Scientist: The target is Hha, the hemolysin expression-modulating protein of Escherichia coli O157:H7. The site is a mostly helical surface, and the binder is an antibody Fv, numbered sequentially along each chain.

Target: MSEKPLTKTDYLMRLRRCQTIDTLERVIEKNKYELSDNELAVFYSAADHRLAELTMNKLYDKIPSSVWKFIR

Starting Fv: VH: QVQLVQSGAEVKKPGSSVKVSCKASGYDFDDGGISWVRQAPGQGLEYLGIIYPHYDRTNYNEKFKGRVTITADKSTSTAYMELSSLRSEDTAVYYCARDVGTVRYRSYRLDVWGQGTMVTVSS VL: DVVMTQSPLSLPVTLGQPASISCRSSQSLVDSYGHTYLYWFQQRPGQSPRRLIYKVSRRDSGVPDRFSGSGSGTDFTLKISRVEAEDVGVYYCMQGLQSPPTFGQGTKLEIK

In silico complex, binder last:
């Protein structure tokens, strides 16, 4: 029985435990090394989503395209 | 299947500029970045810079002193590298390569490469 | 810039014999979390580079297990346990810790 790869949603649920950008960045640095490149691509999609949520101080199911202009 | 397909070979005169394209497929173009690397004939590899299309942000190797401009068109999933004020030593194969990182969390992994574009600069 | 130095630059090898390529960096490639950012690429004649190994020792998908990477800090090695004809090409190490990423000079592997 092969393990099912984690989805963007799976990673996002974990990352929503981060309440500050500083905390998020520390978690990202840890995962950046541990994950394979295929896993990391999915993880980074979730990490960008959570960064947008923390930046806008709002939870989103889908990040509006206009939000990305505020991400540094 | 992730692919990067580059535009065809170019012959240019010194002092002109060249713009090489790199079309991405098989993944979300907004994920990660597109790096550019060149290889002069018989020489090693030299990093030029990167764009992260999601943020429309770039980072350049300072060695090129503002001669390189990297852009992206998200509607066509295509990155471009333009090198200006061409010199004979700019004769090289130019490669695009995918990076997995973000503008904030750079990785420089270069996991998928394009086929290369030969740029020849001669009078 | 971090200087990456490869040895040897030319490596003639008999088919079926092992090959070893050394790479040394001018600075430690270890980040504050203890993680190391060293990569190996293969460029076959007339082809674009192909990533073989990332993070010192992890093989990319489809890379035969006769390729292995090792090392730490500033000293790294790529080994091929039994060289095959398809292994002919130039091998590059690259550091991915400091911007810009930088490559070694390359090691040209040839069959004697």
């Amino acid at each position: 029985m092969s393990e099912k790869p984690l989805t963007k949603t799976d990673y996002l649920m974990r990352l929503r435990r981060c309440q500050t950008i500083d905390t998020l960045e520390r978690v990202i640095e840890k995962n950046k090394y541990e994950l394979s490149d295929n896993e990391l691509a999915v993880f980074y999609s979730a990490a960008d989503h959570r960064l947008a949520e923390l930046t806008m101080n709002k939870l989103y199911d889908k990040i509006p395209s206009s939000v990305w202009k505020f991400i540094r | 299947q992730v692919q990067l397909v580059q535009s065809g070979a170019e012959v240019k005169k010194p002092g002109s500029s060249v713009k090489v394209s790199c079309k991405a497929s098989g993944y979300d173009f907004d994920d990660g970045g597109i790096s550019w690397v060149r290889q002069a004939p018989g020489q090693g590899l030299e990093y030029l810079g990167i764009i992260y299309p999601h943020y429309d942000r770039t980072n350049y190797n300072e060695k090129f002193k503002g001669r390189v401009t990297i852009t992206a068109d998200k509607s066509t999933s295509t990155a471009y590298m333009e090198l200006s004020s061409l010199r004979s030593e700019d004769t090289a194969v130019y490669y695009c390569a995918r990076d997995v990182g973000t503008v904030r969390y750079r990785s420089y992994r270069l996991d998928v490469w394009g086929q290369g574009t030969m740029v020849t600069v001669s009078s | 810039d971090v200087v990456m130095t490869q040895s040897p630059l030319s490596l003639p090898v008999t088919l079926g014999q092992p090959a070893s390529i050394s790479c040394r960096s001018s600075q430690s490639l270890v980040d504050s979390y203890g993680h190391t950012y060293l990569y190996w690429f293969q460029q076959r004649p007339g082809q674009s580079p192909r990533r073989l190994i990332y993070k010192v020792s992890r093989r990319d998908s489809g890379v035969p297990d006769r390729f292995s990477g090792s090392g730490s800090g500033t000293d790294f090695t790529l080994k091929i346990s039994r060289v095959e004809a398809e292994d002919v090409g130039v091998y590059y190490c690259m550091q991915g810790l400091q911007s810009p990423p930088t490559f070694g000079q390359g090691t040209k592997l040839e069959i004697k």

Colleague: The structures and outcomes we discuss are all computed, so they are plausible but untested by measurement.

Scientist: The first candidate pairs heavy R106P with light Y33F. What happens?

Colleague: The backbone of heavy Arg106 hydrogen-bonds to Hha Lys32, and light Tyr33 rests against Hha Glu29. The pair ranks about level with the start, which remains the working design. Proline makes no steady contact, while phenylalanine still meets Glu29, suggesting that the backbone bond and the hydroxyl matter little.

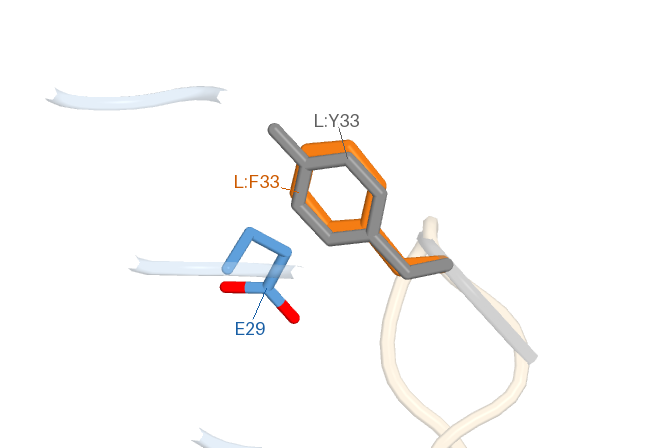
Light Y33F beside Hha Glu29, with the old binder overlaid on the new pose, the old side chain gray, the new orange and the target blue. These views use one predicted model apiece and draw its polar contacts as dashes; some don't hold up in repeat predictions, and the text doesn't count them.

Scientist: What about heavy H54P with heavy V100L?

Colleague: Heavy His54 lies against Hha Trp68, and heavy Val100 against Hha Asp37, Leu40 and Ala41. The ranking hardly moves, and neither substitution is kept. The predicted pose is too uncertain to interpret.

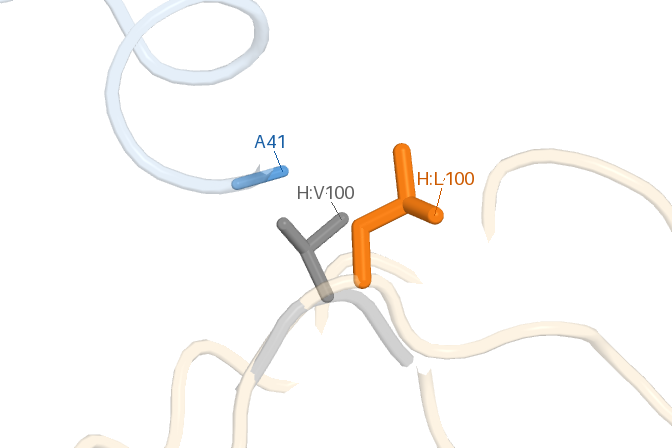
Heavy V100L near Hha Ala41, with the old binder overlaid on the new pose.

Scientist: And heavy D31Y, in CDR-H1?

Colleague: The aspartate only grazes Hha Ser45. This candidate ranks higher and becomes the working design. Tyrosine settles against Hha Ala41 and Ser45, and heavy His54 gains a hydrogen bond to Hha Trp68. The ring probably covers small helix residues that the short, charged aspartate cannot.

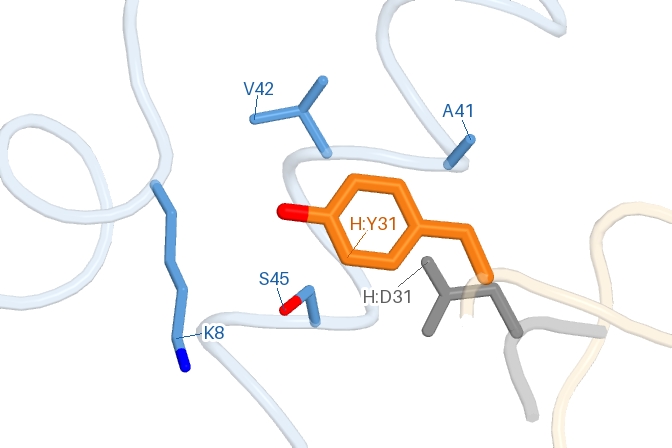
Heavy D31Y with Hha Lys8, Ala41, Val42 and Ser45.

Scientist: How do heavy H54L and R57T fare in CDR-H2?

Colleague: Heavy His54 holds Hha Trp68, while heavy Arg57 hydrogen-bonds to the backbone of Hha Trp68 and Ile71. Together the substitutions rank lower. Leucine touches Hha Asp48 and Trp68, but threonine finds no lasting partner. The lost hydrogen bonds may be responsible, though neither change is isolated.

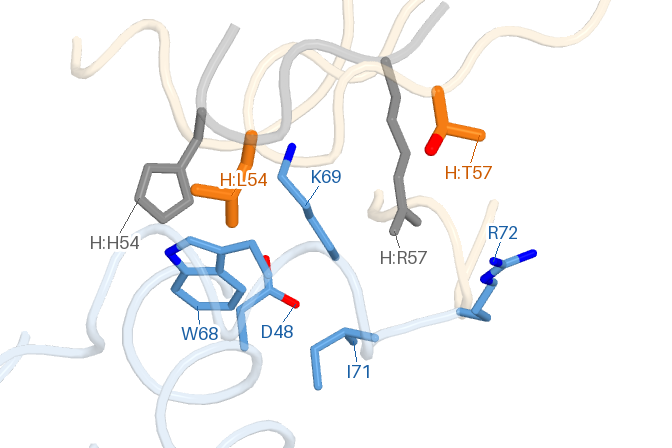
Heavy H54L and R57T near Hha Asp48, Trp68 and Ile71.

Scientist: What does heavy G101I do in CDR-H3?

Colleague: The glycine just brushes Hha Tyr44. With isoleucine, the design ranks far lower. No reliable pose emerges, so crowding of the loop is only a guess.

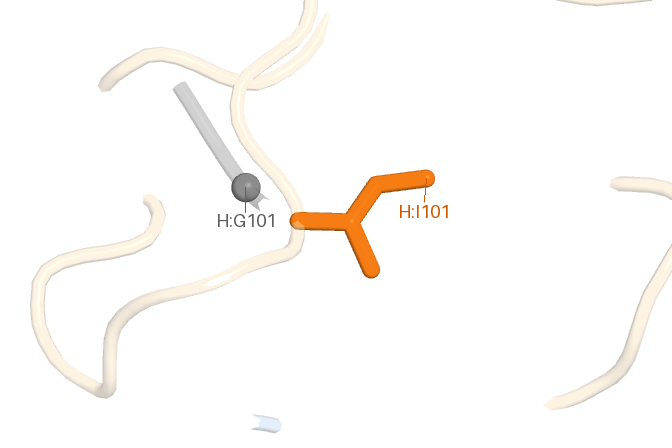
Heavy G101I, with the old binder overlaid on the new pose.

Scientist: And heavy H54G with heavy Y105F?

Colleague: Heavy His54 engages Hha Trp68. Heavy Tyr105 hydrogen-bonds to Hha Glu25 and lies against it, Ile28 and Tyr44. The candidate ranks lower and lacks a dependable pose. Both substitutions remove hydrogen-bonding groups, and either loss could matter.

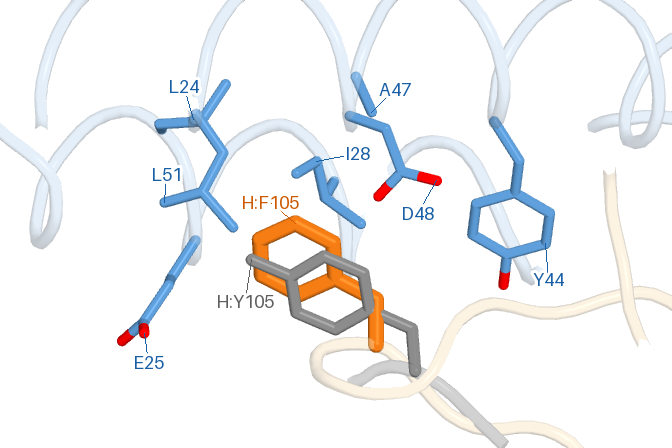
Heavy Y105F among Hha Glu25, Ile28, Tyr44 and their neighbors.

Scientist: What about light H35V, in CDR-L1?

Colleague: The histidine leans on Hha Tyr33. Valine ranks about the same and is not adopted. It keeps that contact, but the pose shifts: heavy Asp30 gains a salt bridge to Hha Lys62, while heavy Thr102 and Tyr105 leave Hha Tyr44. Gains and losses may cancel.

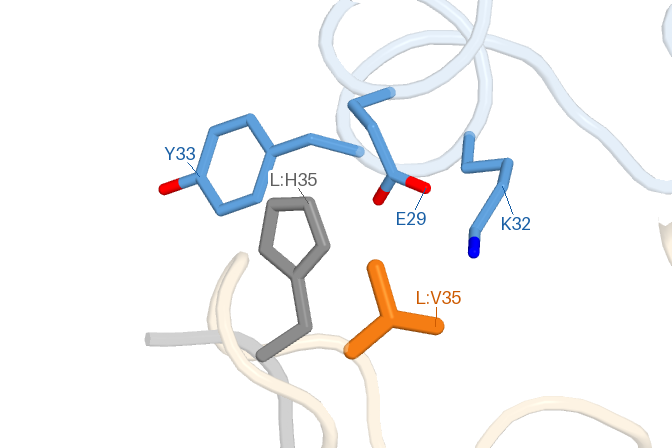
Light H35V with Hha Glu29, Lys32 and Tyr33.

Scientist: Suppose heavy V100L comes with light Y33F?

Colleague: Here the valine touches Hha Asp37 and Leu40, and the tyrosine meets Hha Glu29. There is no real change in rank, so the working design stands. Leucine trades Leu40 for Hha Ala41, and phenylalanine stays on Glu29, apparently an even exchange.

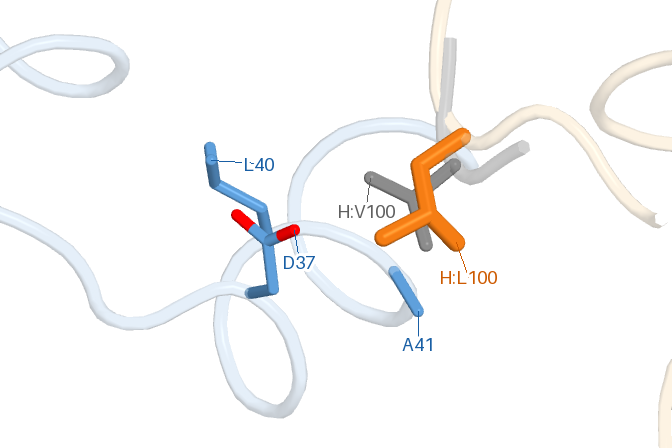
Heavy V100L with Hha Asp37, Leu40 and Ala41.

Scientist: And heavy R98N?

Colleague: This CDR-H3 arginine hydrogen-bonds to Hha Asn38. Its replacement ranks slightly lower. Asparagine has no stable target contact, probably because it is too short to reach.

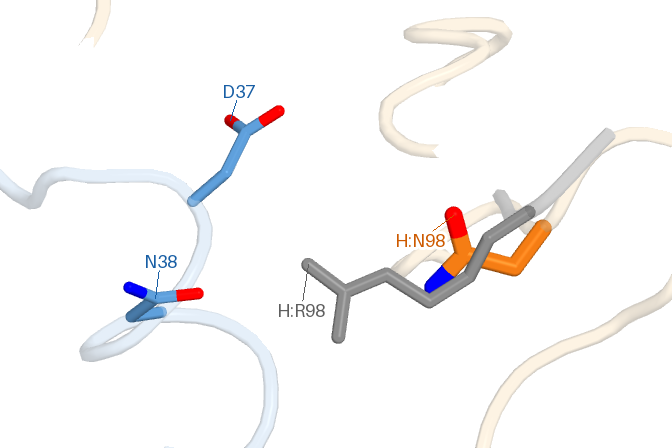
Heavy R98N near Hha Asp37 and Asn38.

Scientist: What happens with heavy V100W?

Colleague: The valine sits against Hha Asp37 and Leu40. Tryptophan ranks far lower. The complex cannot be placed with confidence, but the large indole may not fit against this helix.

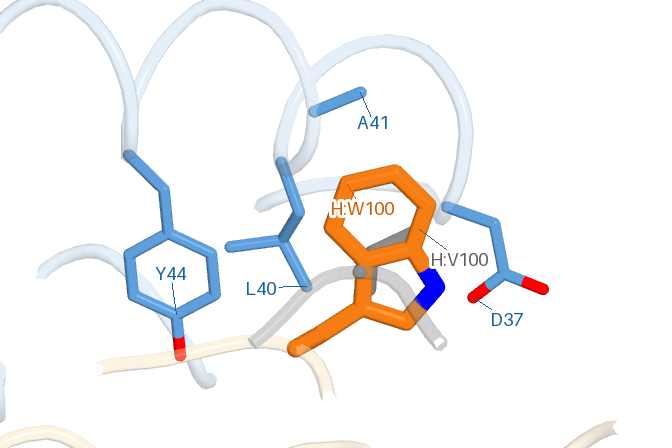
Heavy V100W with Hha Asp37, Leu40, Ala41 and Tyr44.

Scientist: How about heavy R109S?

Colleague: This CDR-H3 arginine forms a salt bridge with Hha Asp37, touches Hha Leu40 and hydrogen-bonds to the backbone of Hha Lys32. Serine ranks higher and is carried forward. It only skims Asp37, but light Tyr54 now rests there, and light Asp60 no longer sits close to that like charge. Removing the long arginine may let the light chain settle more comfortably.

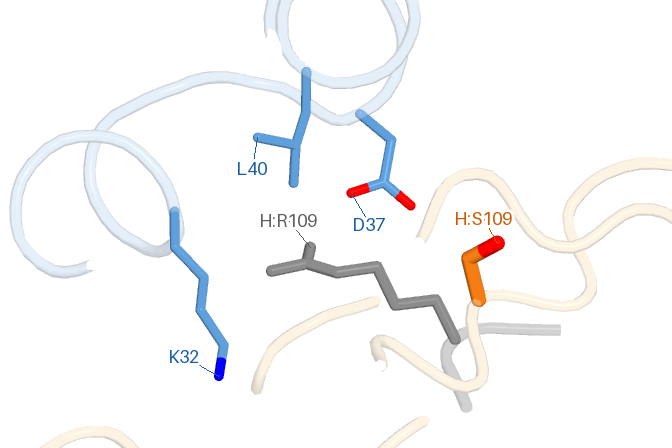
Heavy R109S with Hha Lys32, Asp37 and Leu40.

Scientist: And heavy D111G with light Y33F?

Colleague: Heavy Asp111 has no steady target contact at this point, and light Tyr33 lies on Hha Glu29. The pair ranks higher, so both join the working design. Glycine grazes Hha Asp37 and phenylalanine stays on Glu29. Heavy Val100 regains Hha Asp37 and Leu40, and heavy Tyr105 reaches Hha Ala47. Dropping an acid near an acidic surface could help CDR-H3 settle, but the credit belongs to the pair.

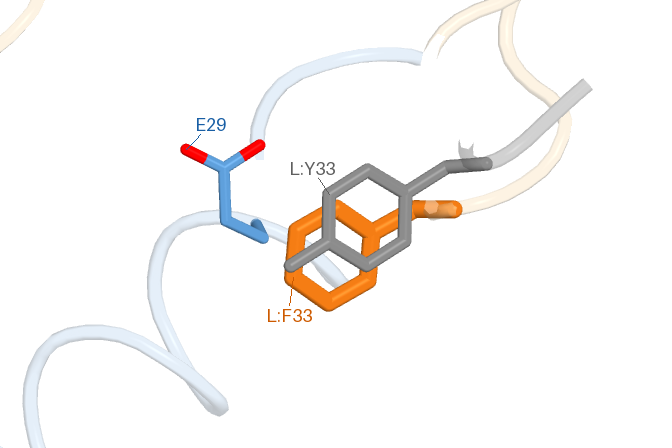
Light Y33F beside Hha Glu29.

Scientist: What does light H35S do?

Colleague: The histidine still lies against Hha Tyr33. With serine, the design ranks lower. Serine touches and hydrogen-bonds to that tyrosine, but light Thr36 and Lys55 lose their bonds to it. The new bonds may be a poor trade for the old.

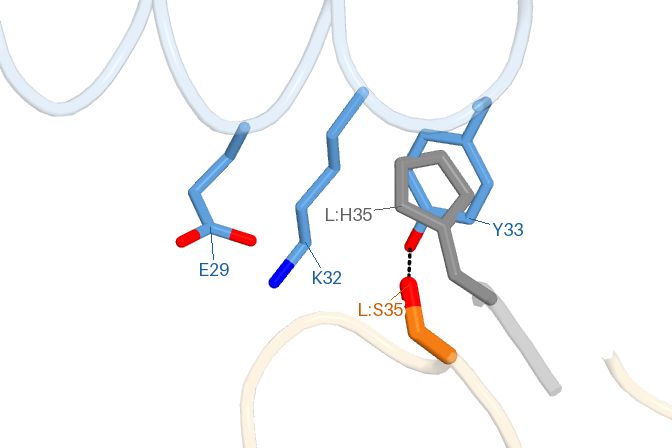
Light H35S with Hha Glu29, Lys32 and Tyr33.

Scientist: And heavy G101V?

Colleague: The glycine makes only glancing contact with Hha Tyr44. Valine ranks about level and is left out. It scarcely reaches Tyr44 either. Heavy Tyr52 and the heavy Val103 backbone gain hydrogen bonds to Hha Asp48 as heavy Tyr55 loses its own and contacts with Hha Trp68 loosen, perhaps balancing out.

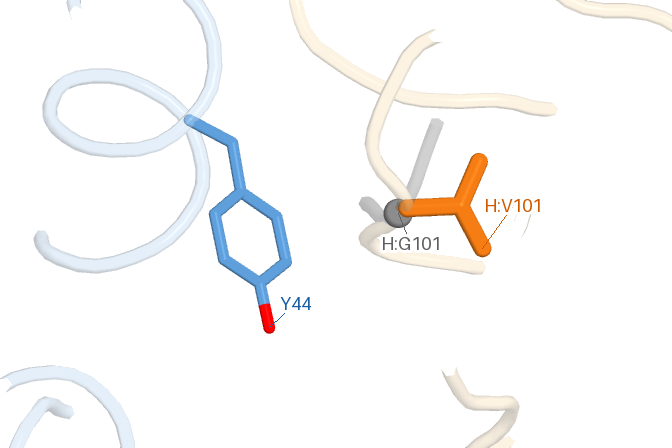
Heavy G101V near Hha Tyr44.

Scientist: What about heavy H54Y with heavy V100L?

Colleague: The histidine touches Hha Trp68, and the valine covers Hha Asp37, Leu40 and Ala41. This combination ranks far lower. Tyrosine rests on and hydrogen-bonds to Trp68, while leucine meets Hha Asp37 and Tyr44. Heavy Tyr55 loses its packing on Hha Asp48 and Trp68, so the two larger residues together may displace useful neighbors.

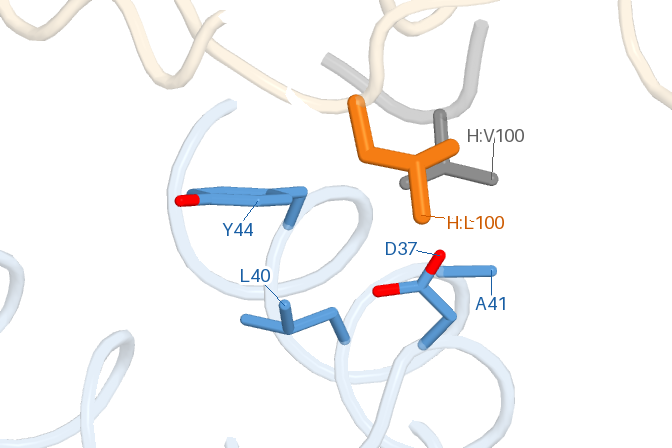
Heavy V100L with Hha Asp37, Leu40, Ala41 and Tyr44.

Scientist: And heavy H54M alone?

Colleague: The histidine's partner is again Hha Trp68. The rank is essentially unchanged, and histidine stays. Methionine hardly reaches Trp68, suggesting that close packing from this position is dispensable.

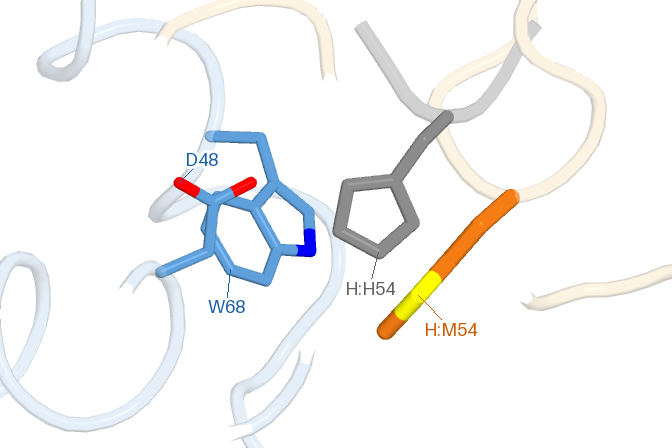
Heavy H54M near Hha Asp48 and Trp68.

Scientist: How do heavy G101I and S109Y fare together?

Colleague: The glycine lightly touches Hha Tyr44, as the serine does Hha Asp37. The candidate ranks lower. Isoleucine still only brushes Tyr44, and tyrosine reaches Hha Leu40, but heavy Tyr105 comes off Hha Tyr44 and Ala47. Their combined bulk may distort CDR-H3.

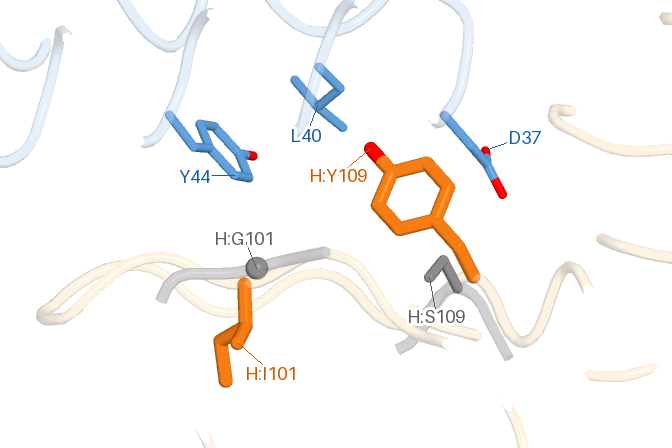
Heavy G101I and S109Y with Hha Asp37, Leu40 and Tyr44.

Scientist: What about heavy R104Y?

Colleague: This CDR-H3 arginine forms a salt bridge with Hha Glu25 and touches Hha Leu51. Tyrosine ranks about the same and is not kept. It lies among Hha Asp48, Leu51, Trp68, Ile71 and Arg72, with hydrogen bonds to Trp68 and Arg72. These gains probably just offset the lost salt bridge and CDR-H2 contacts.

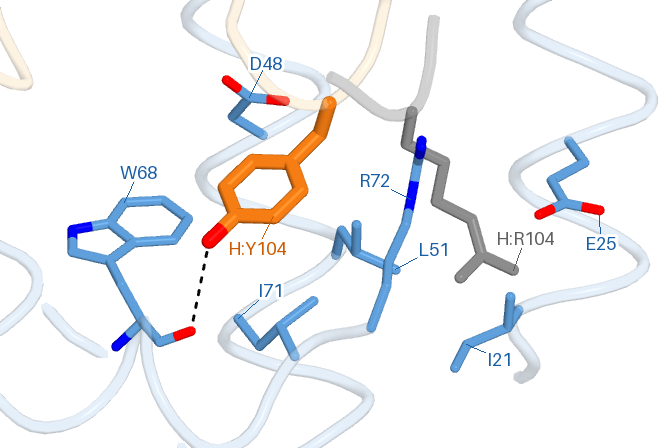
Heavy R104Y among Hha Glu25, Asp48, Leu51, Trp68, Ile71 and Arg72.

Scientist: Which design is best overall?

Colleague: The one carrying heavy D31Y, R109S and D111G with light Y33F. It ranks far higher than the start, and its predicted interface is moderately confident.

Final Fv: VH: QVQLVQSGAEVKKPGSSVKVSCKASGYDFDYGGISWVRQAPGQGLEYLGIIYPHYDRTNYNEKFKGRVTITADKSTSTAYMELSSLRSEDTAVYYCARDVGTVRYRSYSLGVWGQGTMVTVSS VL: DVVMTQSPLSLPVTLGQPASISCRSSQSLVDSFGHTYLYWFQQRPGQSPRRLIYKVSRRDSGVPDRFSGSGSGTDFTLKISRVEAEDVGVYYCMQGLQSPPTFGQGTKLEIK

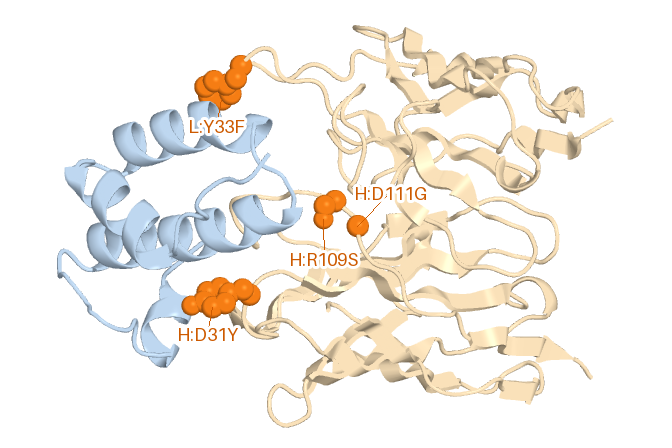
The final complex, with Hha pale blue, the binder pale orange and the substituted side chains as orange spheres.

Scientist: So what does Hha want from a binder?

Colleague: The predictions favor aromatic and compact side chains along its helices: heavy Tyr31 on Hha Ser45, heavy Val100 on Hha Asp37, Leu40 and Ala41, and heavy Thr102 and Tyr105 on Hha Tyr44. They also favor hydrogen-bond donors or positive charges at its acids, with heavy Arg104 and Tyr105 at Hha Glu25, heavy Tyr55 at Hha Asp48 and light Arg51 at Hha Asp37. At the edges, heavy Arg57 reaches the backbone near the target's C-terminus, while light His35, Lys55 and Arg58 surround Hha Tyr33.

Near Hha Asp37, small neutral residues are favored at heavy 109 and possibly 111. The substitutions to avoid are tryptophan at heavy 100, isoleucine at heavy 101, serine at light 35, and heavy H54Y combined with V100L. An added contact seems to bring little when it costs the neighbors theirs.